A glutamine on a helix of the target, a cytochrome c domain-containing protein from Burkholderiales, offers a binder hydrogen bonds through both its backbone and its side chain, amid largely nonpolar neighbors.

Target sequence: MKSIGPDQRKRLRWRPAPTFITCALTVSCIVQAQESPLGATIATKGTAKGIPACISCHGAQGEGNAAAGFPRLAGAGAPYLEAQLDAFANGQRKSTVMQPFAKIMSSEGRMAVAEYFSRMPPPADARPENSSSAVPSDTGAWLATRGRWEQGLPACTQCHGPGGSGVGAAFPPLAGQPASYISAQLHAWQKGMRPPGPLALMPVIASKLSEADIKAVSNYYAAEPTTGNVKSVGETRR

Starting minibinder: MKKNRKITNVEIVAEYEDHDGIPYTVIDFEADGEPMRAFFEPNWPDGLLPDDTPEEAVKRFLRFIAKQ

The predicted pose of the binder on its target:
């Protein structure tokens, strides 16, 4: 009797379906129901109501614009992106740039563009050590991975995930975001210009950061790889 | 920040090891009905201490953040 090799630990009789004809019919029906072009149209062409193509600011691959401080959208969770557009539209998140566009976009449009960008792969090779002159400080790395326990400041990774890769609907990716964008968001929470988010965590976190801390952690994450050196966490739920 | 949250549905959902071999316990929970996921490093003040239950670690983590 041959033992089952270690490579088959997850292939424990993964043939749930019997063979053949039924599967072909099912696949046909399912595939045709999944396409929605609305998000792609808004993102790449804008709308007649005066919303420009999202990619004209956020990049053709959703990579953002570090010089302008426009965030990467590619690979952020769809619920997070939709919630931000909703918060811009209702005035809970302040931005002279994004609020006018979010207000005139329909709820369906906000959801569609959020899904469009969430399905984009993170941009390849953001050069984390990178061609910019910014070198991650030891302080920034320490705050991101260890926090500051005397102040009740947790590691950023404790909520945003290892490498700042992002977690679920509430904790967006930090890796490879423009430093100026990260700094602006931390300042926005300090000033009450952005919704507090789950459990009001980010205003509390932001209130504990000095200007030097904000600069250090922002530079650290801007230099982190977007496709990262971290193993993915299993998406297993019980 | 609210000091006494109702913590429910606490569940260890993964054990994770980062690129440097640092282990994390991944815990899902609800705090006042809001779903959360957090990563708990062993033997760190706001992480996972010896003999913690998952609920103890989550409660200490949230109290840790609430301190001024």
């Amino acid at each position: 009797m041959k033992s089952i090799g270690p490579d088959q630990r997850k292939r424990l009789r993964w043939r749930p379906a019997p063979t053949f004809i039924t599967c072909a019919l099912t696949v046909s029906c399912i595939v045709q129901a999944q396409e929605s072009p609305l998000g792609a149209t808004i993102a790449t062409k804008g709308t007649a109501k005066g919303i420009p193509a999202c990619i004209s600011c956020h990049g053709a691959q959703g990579e953002g614009n570090a010089a302008a401080g426009f965030p990467r959208l590619a690979g952020a969770g769809a619920p997070y992106l939709e919630a931000q557009l909703d918060a811009f539209a209702n005035g809970q998140r302040k931005s002279t740039v994004m609020q006018p566009f979010a207000k005139i976009m329909s709820s369906e449009g906000r959801m569609a563009v959020a899904e469009y960008f969430s399905r984009m792969p993170p941009p390849a090779d953001a050069r984390p050590e990178n061609s910019s002159s910014a070198v991650p400080s030891d302080t920034g790395a320490w705050l991101a991975t260890r926090g500051r326990w005397e102040q009740g400041l947790p590691a950023c990774t404790q909520c945003h995930g290892p490498g700042g890769s992002g977690v679920g609907a509430a904790f967006p990716p930090l890796a490879g975001q423009p430093a100026s964008y990260i700094s602006a968001q931390l300042h926005a929470w300090q000033k009450g210009m952005r919704p507090p988010g789950p459990l009001a965590l980010m205003p509390v976190i932001a209130s504990k950061l000095s200007e030097a801390d904000i600069k250090a952690v922002s530079n650290y994450y801007a230099a982190e790889p977007t496709t990262g050196n971290v193993k993915s966490v299993g998406e297993t739920r019980r | 920040m609210k000091k006494n949250r109702k913590i429910t549905n606490v569940e260890i959902v993964a054990e994770y090891e980062d690129h440097d071999g640092i282990p994390y316990t991944v815990i899902d929970f609800e705090a006042d009905g809001e779903p959360m996921r957090a990563f708990f490093e062993p033997n760190w003040p706001d992480g996972l201490l010896p003999d913690d239950t998952p609920e103890e670690a989550v409660k200490r983590f949230l109290r840790f953040i609430a301190k001024q």

Every structure and outcome here is computed, and none comes from a binding experiment. The binder has 68 residues, so all higher residue numbers, including that glutamine, Gln158, belong to the target. Each candidate carries substitutions in the binder and is compared with its parent, the best design so far.

What do p.Glu17Trp, in the first strand, and p.Gly47Asn, in a loop, do to the starting design?

Prediction: Binding is essentially unchanged, and the parent stays. Tryptophan, like glutamate before it, only grazes the target. Asn47 gains a hydrogen bond to Gln158, but the pose shifts and binder Asp46 loses its own, possibly an even trade.

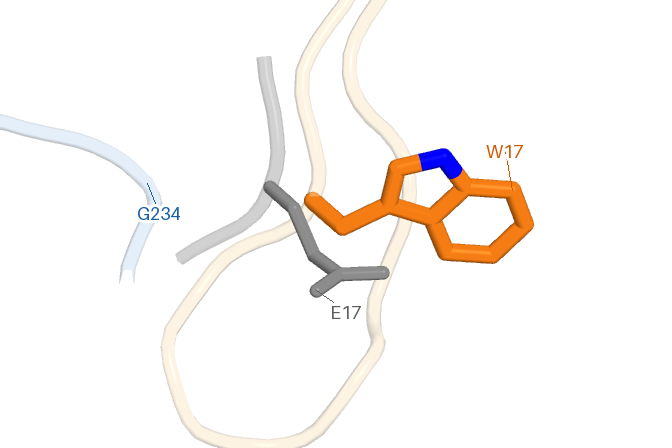
Substitution p.Glu17Trp near Gly234, with the old side chain gray, the new one orange and the target blue. Each close-up shows one of several predicted models, with close polar atoms joined by dashes; the text follows the consensus of the predictions, so the two can differ.

How does a candidate with p.Trp44Gln in a loop and p.Phe64Tyr in the helix fare?

Prediction: It binds about as well as the parent, which is kept. Trp44 rests against Trp142 and Arg146, whereas glutamine makes only glancing contact. Tyr64 gives up packing against Leu153 and Pro154 but hydrogen-bonds to the Trp149 backbone. The contacts do not explain why these losses cost so little.

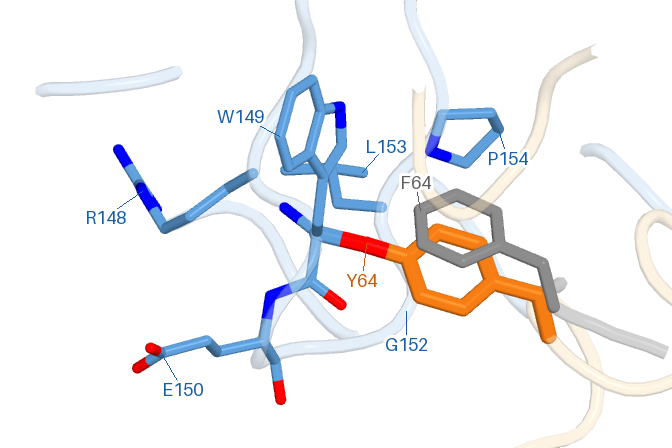
Substitution p.Phe64Tyr beside target Trp149, Gly152 and Pro154.

What follows from p.Arg37Ile and p.Ala38His, neighbors in the third strand?

Prediction: Binding is reduced. Ile37 keeps the Val167 contact and adds Phe171, while His38 hydrogen-bonds to the backbone of Gln158, which alanine hardly reaches. However, the pose shifts and binder Phe61 leaves Gln158 and Cys159, a loss that may outweigh the local gains.

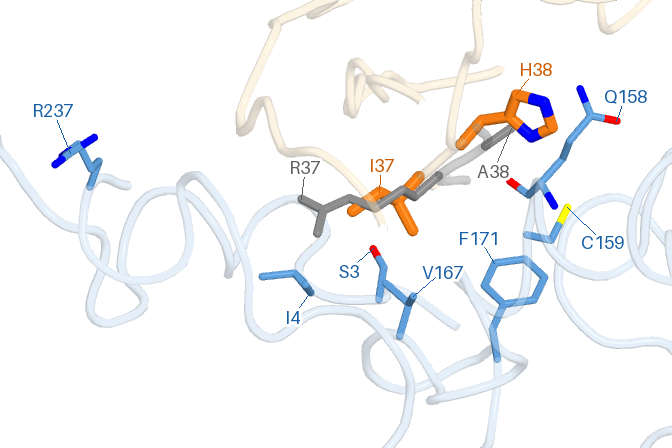
Substitutions p.Arg37Ile and p.Ala38His with target Gln158, Val167 and Phe171.

In the same strand, what is the effect of p.Phe39Asn?

Prediction: Binding is greatly reduced. Asparagine preserves the hydrogen bonding to Gln158 and even adds to it, but loses the ring's packing against Gly161, Pro162 and Val167. This patch appears to need nonpolar cover, which a small amide cannot supply.

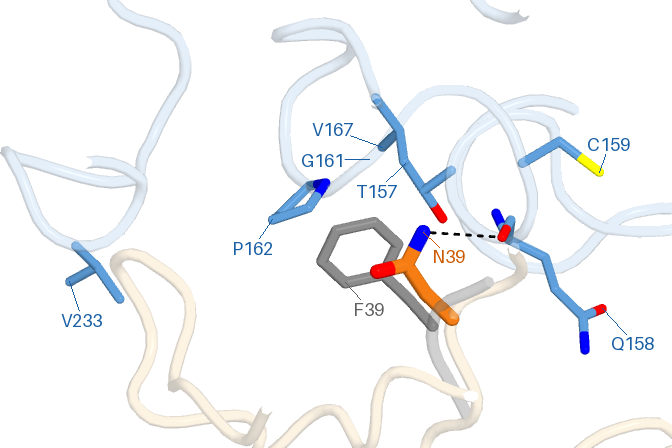
Substitution p.Phe39Asn among target Gln158, Gly161, Pro162 and Val167.

How does p.Ala31Ile, in the second strand, compare with the parent?

Prediction: The substitution reduces binding. Both side chains touch Leu199, but with isoleucine the pose shifts and binder Glu34 loses Pro198. The space probably suits a methyl group better than a bulky, branched chain.

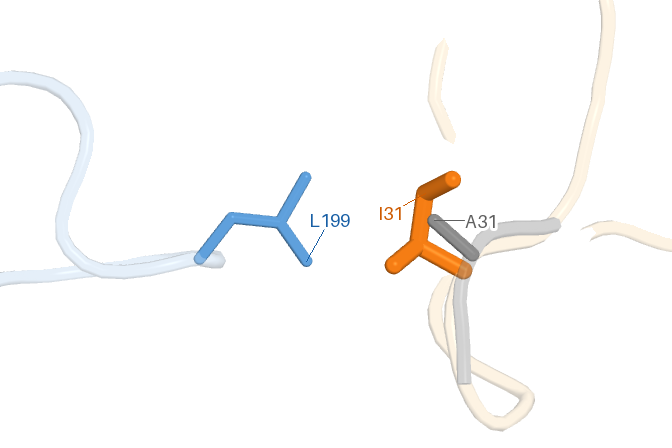
Substitution p.Ala31Ile next to target Leu199.

What happens when the loop substitution p.His19Phe accompanies p.Phe64Tyr?

Prediction: Binding remains much the same, so neither is kept. In a shifted pose, Phe19 retains histidine's contact with Asn229 and adds Lys231, while Tyr64 only skims the surface that phenylalanine packs against. Close packing at position 64 may be dispensable.

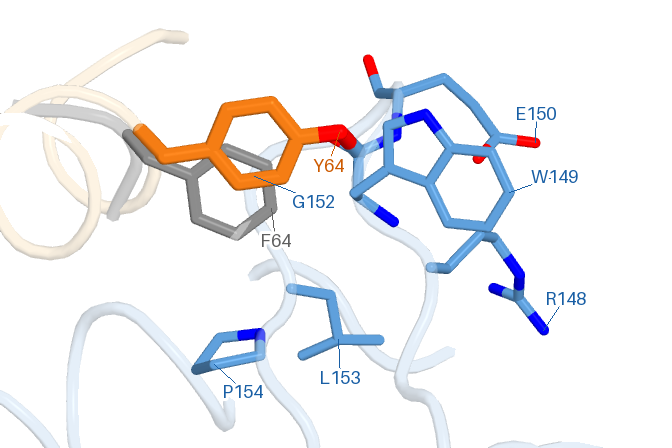
Substitution p.Phe64Tyr near target Trp149, Leu153 and Pro154.

Near the binder's C terminus, what does p.Lys67Tyr do?

Prediction: It leaves binding practically unchanged and is not retained. The Lys67 backbone hydrogen-bonds to Lys208, whereas tyrosine finds no lasting partner. That peripheral bond seems to contribute little.

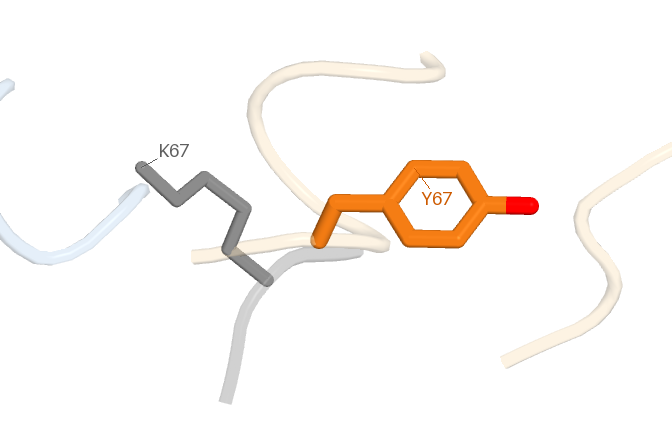
Substitution p.Lys67Tyr, with no target residue close enough to draw.

What comes of p.Glu41Leu, in the loop after the third strand?

Prediction: Binding is improved, and this candidate becomes the parent. A salt bridge to Arg146 gives way to packing against the same residue. Arginine has a hydrocarbon stem as well as a charged tip, and leucine may exploit it without the cost of stripping water from a carboxylate.

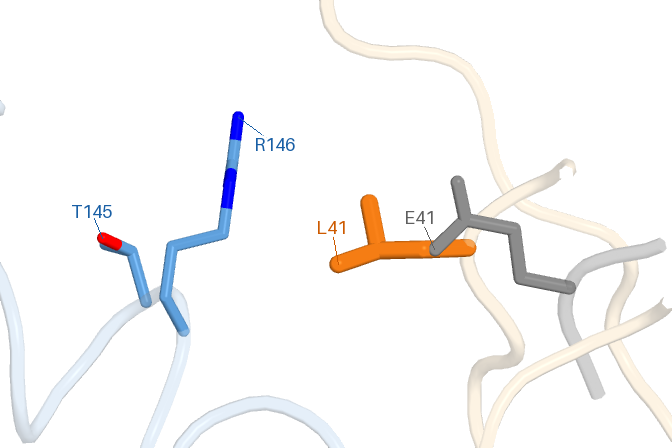
Substitution p.Glu41Leu beside target Thr145 and Arg146.

How does this parent respond to p.Tyr16Val, in the first strand, with p.His19Lys?

Prediction: The pair improves binding and is carried forward. Tyr16 lies against Pro162, Val230 and Glu235, whereas valine follows the target strand from Val230 to Ser232, and binder Glu15 gains a backbone hydrogen bond with Val233. Lys19 keeps histidine's backbone bond to Asn229, touches Pro225 and forms a salt bridge with Glu224. Strand pairing and charge matching could both help, but their effects cannot be separated.

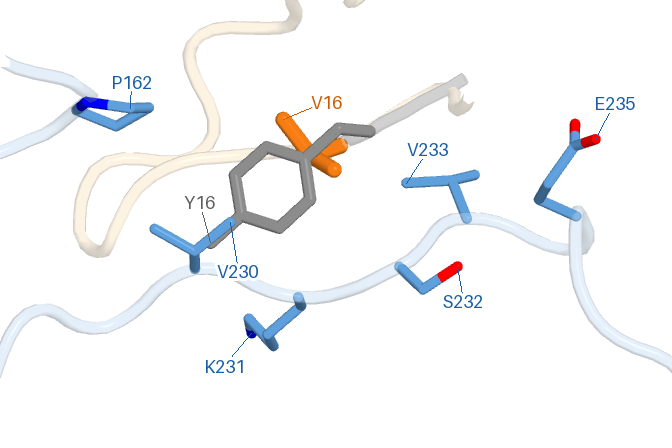
Substitution p.Tyr16Val with target Pro162, Val230, Lys231 and Ser232.

What is the result of introducing two glycines, p.Asp46Gly in a loop and p.Phe64Gly in the helix?

Prediction: Binding is improved, and both join the parent. Position 46 keeps its backbone hydrogen bond to Gln158. The Phe64 ring no longer covers Trp149, and binder Ile65 now reaches that residue; farther away, binder Glu11 forms a salt bridge with Arg238. Removing side chains may let neighbors settle in, though neither substitution can be credited alone.

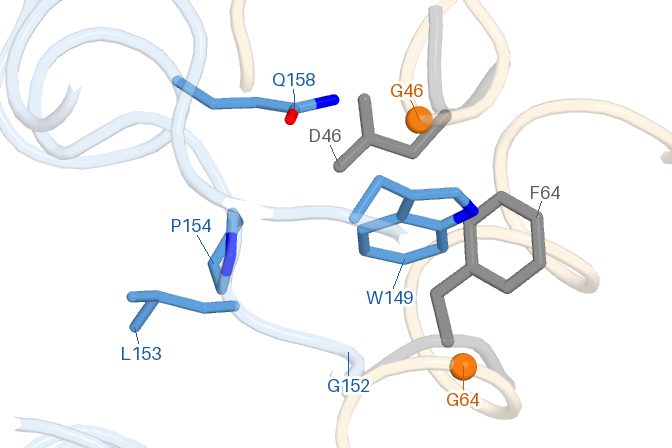
Substitutions p.Phe64Gly and p.Asp46Gly with target Trp149, Pro154 and Gln158.

One residue along the helix, what does p.Ile65Val do?

Prediction: There is no appreciable change in binding, and isoleucine stays. The shorter valine loses Leu201 and Val204 but holds Trp149, Pro154 and the backbone hydrogen bond to Lys208, which apparently suffice.

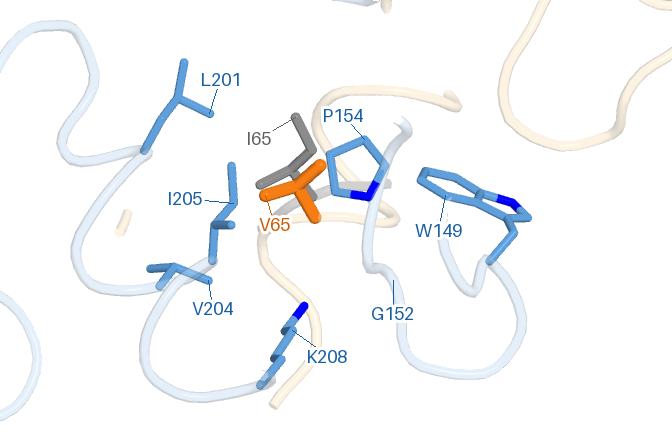
Substitution p.Ile65Val among target Trp149, Pro154, Leu201 and Val204.

How does p.Met36Tyr fare in the third strand?

Prediction: Binding is comparable, and the parent stands. Methionine contacts Cys159, Phe171 and Leu201; tyrosine keeps Phe171 and swaps the others for Ala170, Pro198 and Leu199. This broad nonpolar surface seems to accept either arrangement.

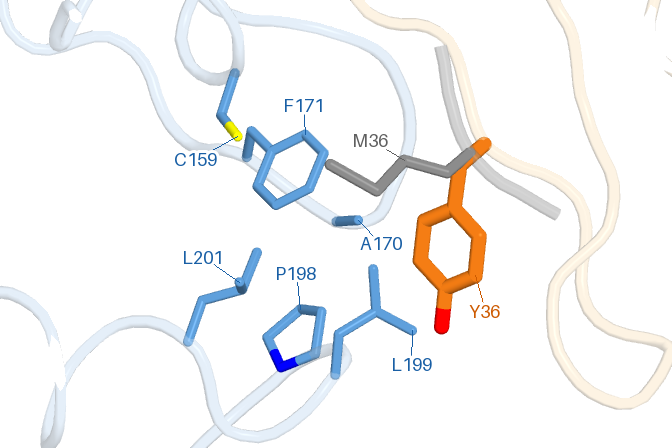
Substitution p.Met36Tyr near target Phe171, Pro198, Leu199 and Leu201.

What if p.Glu17Trp is combined with p.Phe61His in the helix?

Prediction: Together they reduce binding. Trp17 still touches Val233 but lacks glutamate's backbone pairing with Lys231. His61 keeps the contacts with Pro154 and Gln158 and hydrogen-bonds to the latter, yet the pose shifts and binder Met36 leaves Cys159 and Leu201. Trp17 is tolerated in an earlier candidate, but with another parent and pairing, so either substitution could be responsible.

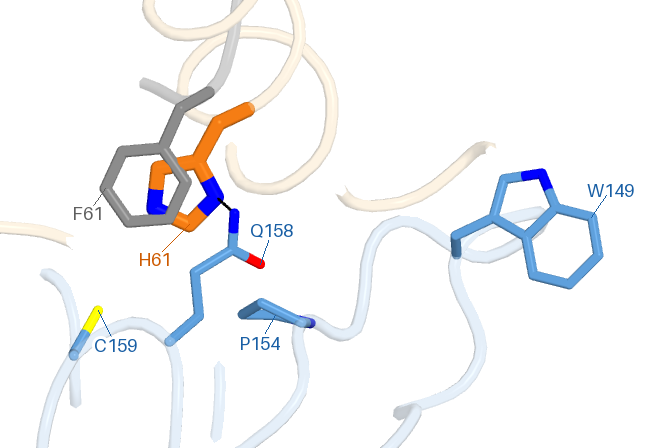
Substitution p.Phe61His beside target Pro154, Gln158 and Cys159.

What is the effect of the loop substitution p.Leu41Tyr?

Prediction: Binding is reduced. Tyrosine lies against Arg146, as leucine does, and adds a hydrogen bond, but binder Glu15 and Val16 lose their holds on Val233 and Val230. The larger ring may seat the binder less well along the target strand.

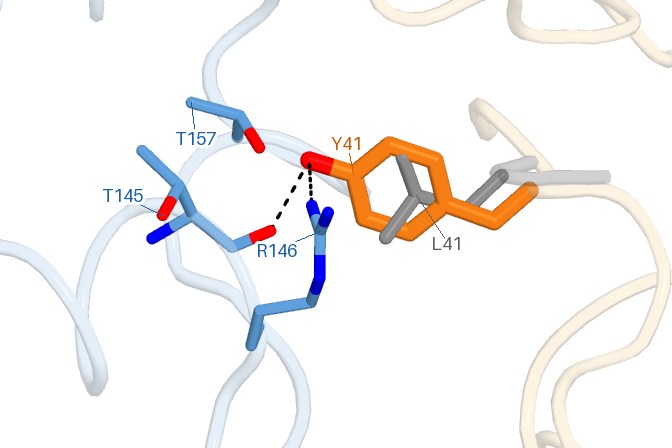
Substitution p.Leu41Tyr with target Thr145, Arg146 and Thr157.

What do p.Glu15Asp, in the first strand, and p.Phe39Leu, in the third, do together?

Prediction: They leave binding about the same, and the parent is kept. The backbone pairing at position 15 moves from Val233 to Gly234. Leu39 loses Val167 but still covers Gln158, Gly161 and Pro162. Set beside the asparagine result, this suggests that position 39 needs a sizable nonpolar side chain, though not necessarily an aromatic one.

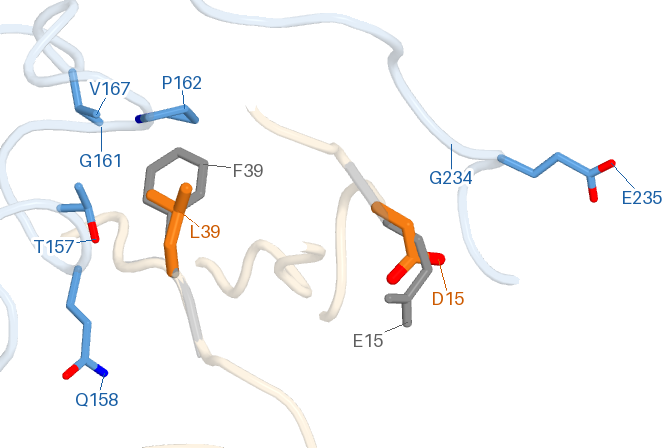
Substitutions p.Phe39Leu and p.Glu15Asp with target Gln158, Pro162, Val167 and Gly234.

How does a candidate carrying the loop substitutions p.Leu41Glu and p.Gly46Val compare?

Prediction: It shows reduced binding. Glu41 trades leucine's packing against Arg146 for the original salt bridge, and Val46 adds contact with Trp149 while keeping the backbone bond to Gln158. The result fits the earlier preference for leucine over glutamate, although valine may share the blame.

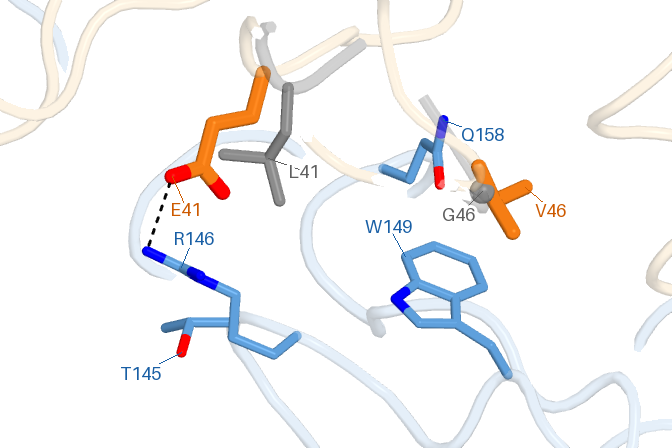
Substitutions p.Gly46Val and p.Leu41Glu with target Arg146, Trp149 and Gln158.

What follows from p.Glu34Ile, in the third strand, with p.Trp44Asp in the loop beyond it?

Prediction: Binding is essentially unchanged, and neither is adopted. Ile34 keeps Leu199 but loses Pro198. Asp44 only brushes Arg146, giving up tryptophan's hydrogen bond and its packing against Trp142 and Arg146. As with glutamine here, the large ring seems less important than its contacts suggest, although both candidates carry a second substitution.

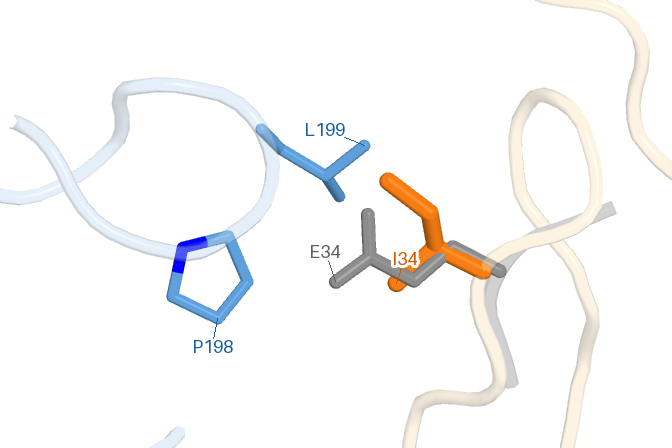
Substitution p.Glu34Ile beside target Pro198 and Leu199.

The best design overall carries p.Tyr16Val, p.His19Lys, p.Glu41Leu, p.Asp46Gly and p.Phe64Gly. Its predicted binding is greatly improved over the start, and its interface is modelled with confidence.

Final minibinder: MKKNRKITNVEIVAEVEDKDGIPYTVIDFEADGEPMRAFFLPNWPGGLLPDDTPEEAVKRFLRGIAKQ

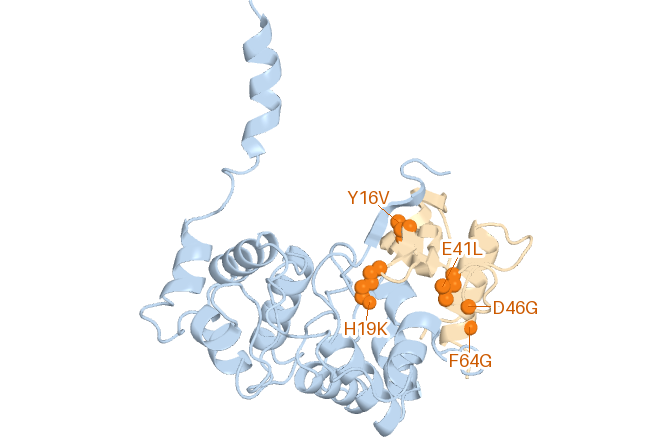
The whole final complex, with the target pale blue, the binder pale orange and the side chains that differ from the start as orange spheres.

Against this target, the predictions favor backbone hydrogen bonds to Gln158 surrounded by nonpolar packing. Binder position 39 shows the clearest need: phenylalanine, or perhaps leucine, to cover Gly161 and Pro162. Around it, the modelled interface rests on Phe61 against Pro154 and Gln158, methionine or tyrosine at 36 against Phe171, and isoleucine or valine at 65 against Trp149 and Pro154. Beside Arg146, leucine at 41 is preferred to glutamate or tyrosine. Val16 on the target strand and Lys19 near Glu224 are favored as a pair, as are the glycines at 46 and 64.

The predictions argue against a small polar residue at 39, a bulky branched one at 31, and the pairs Ile37 with His38 and Trp17 with His61. They also discourage adding a hydrogen bond when it comes at the expense of existing packing.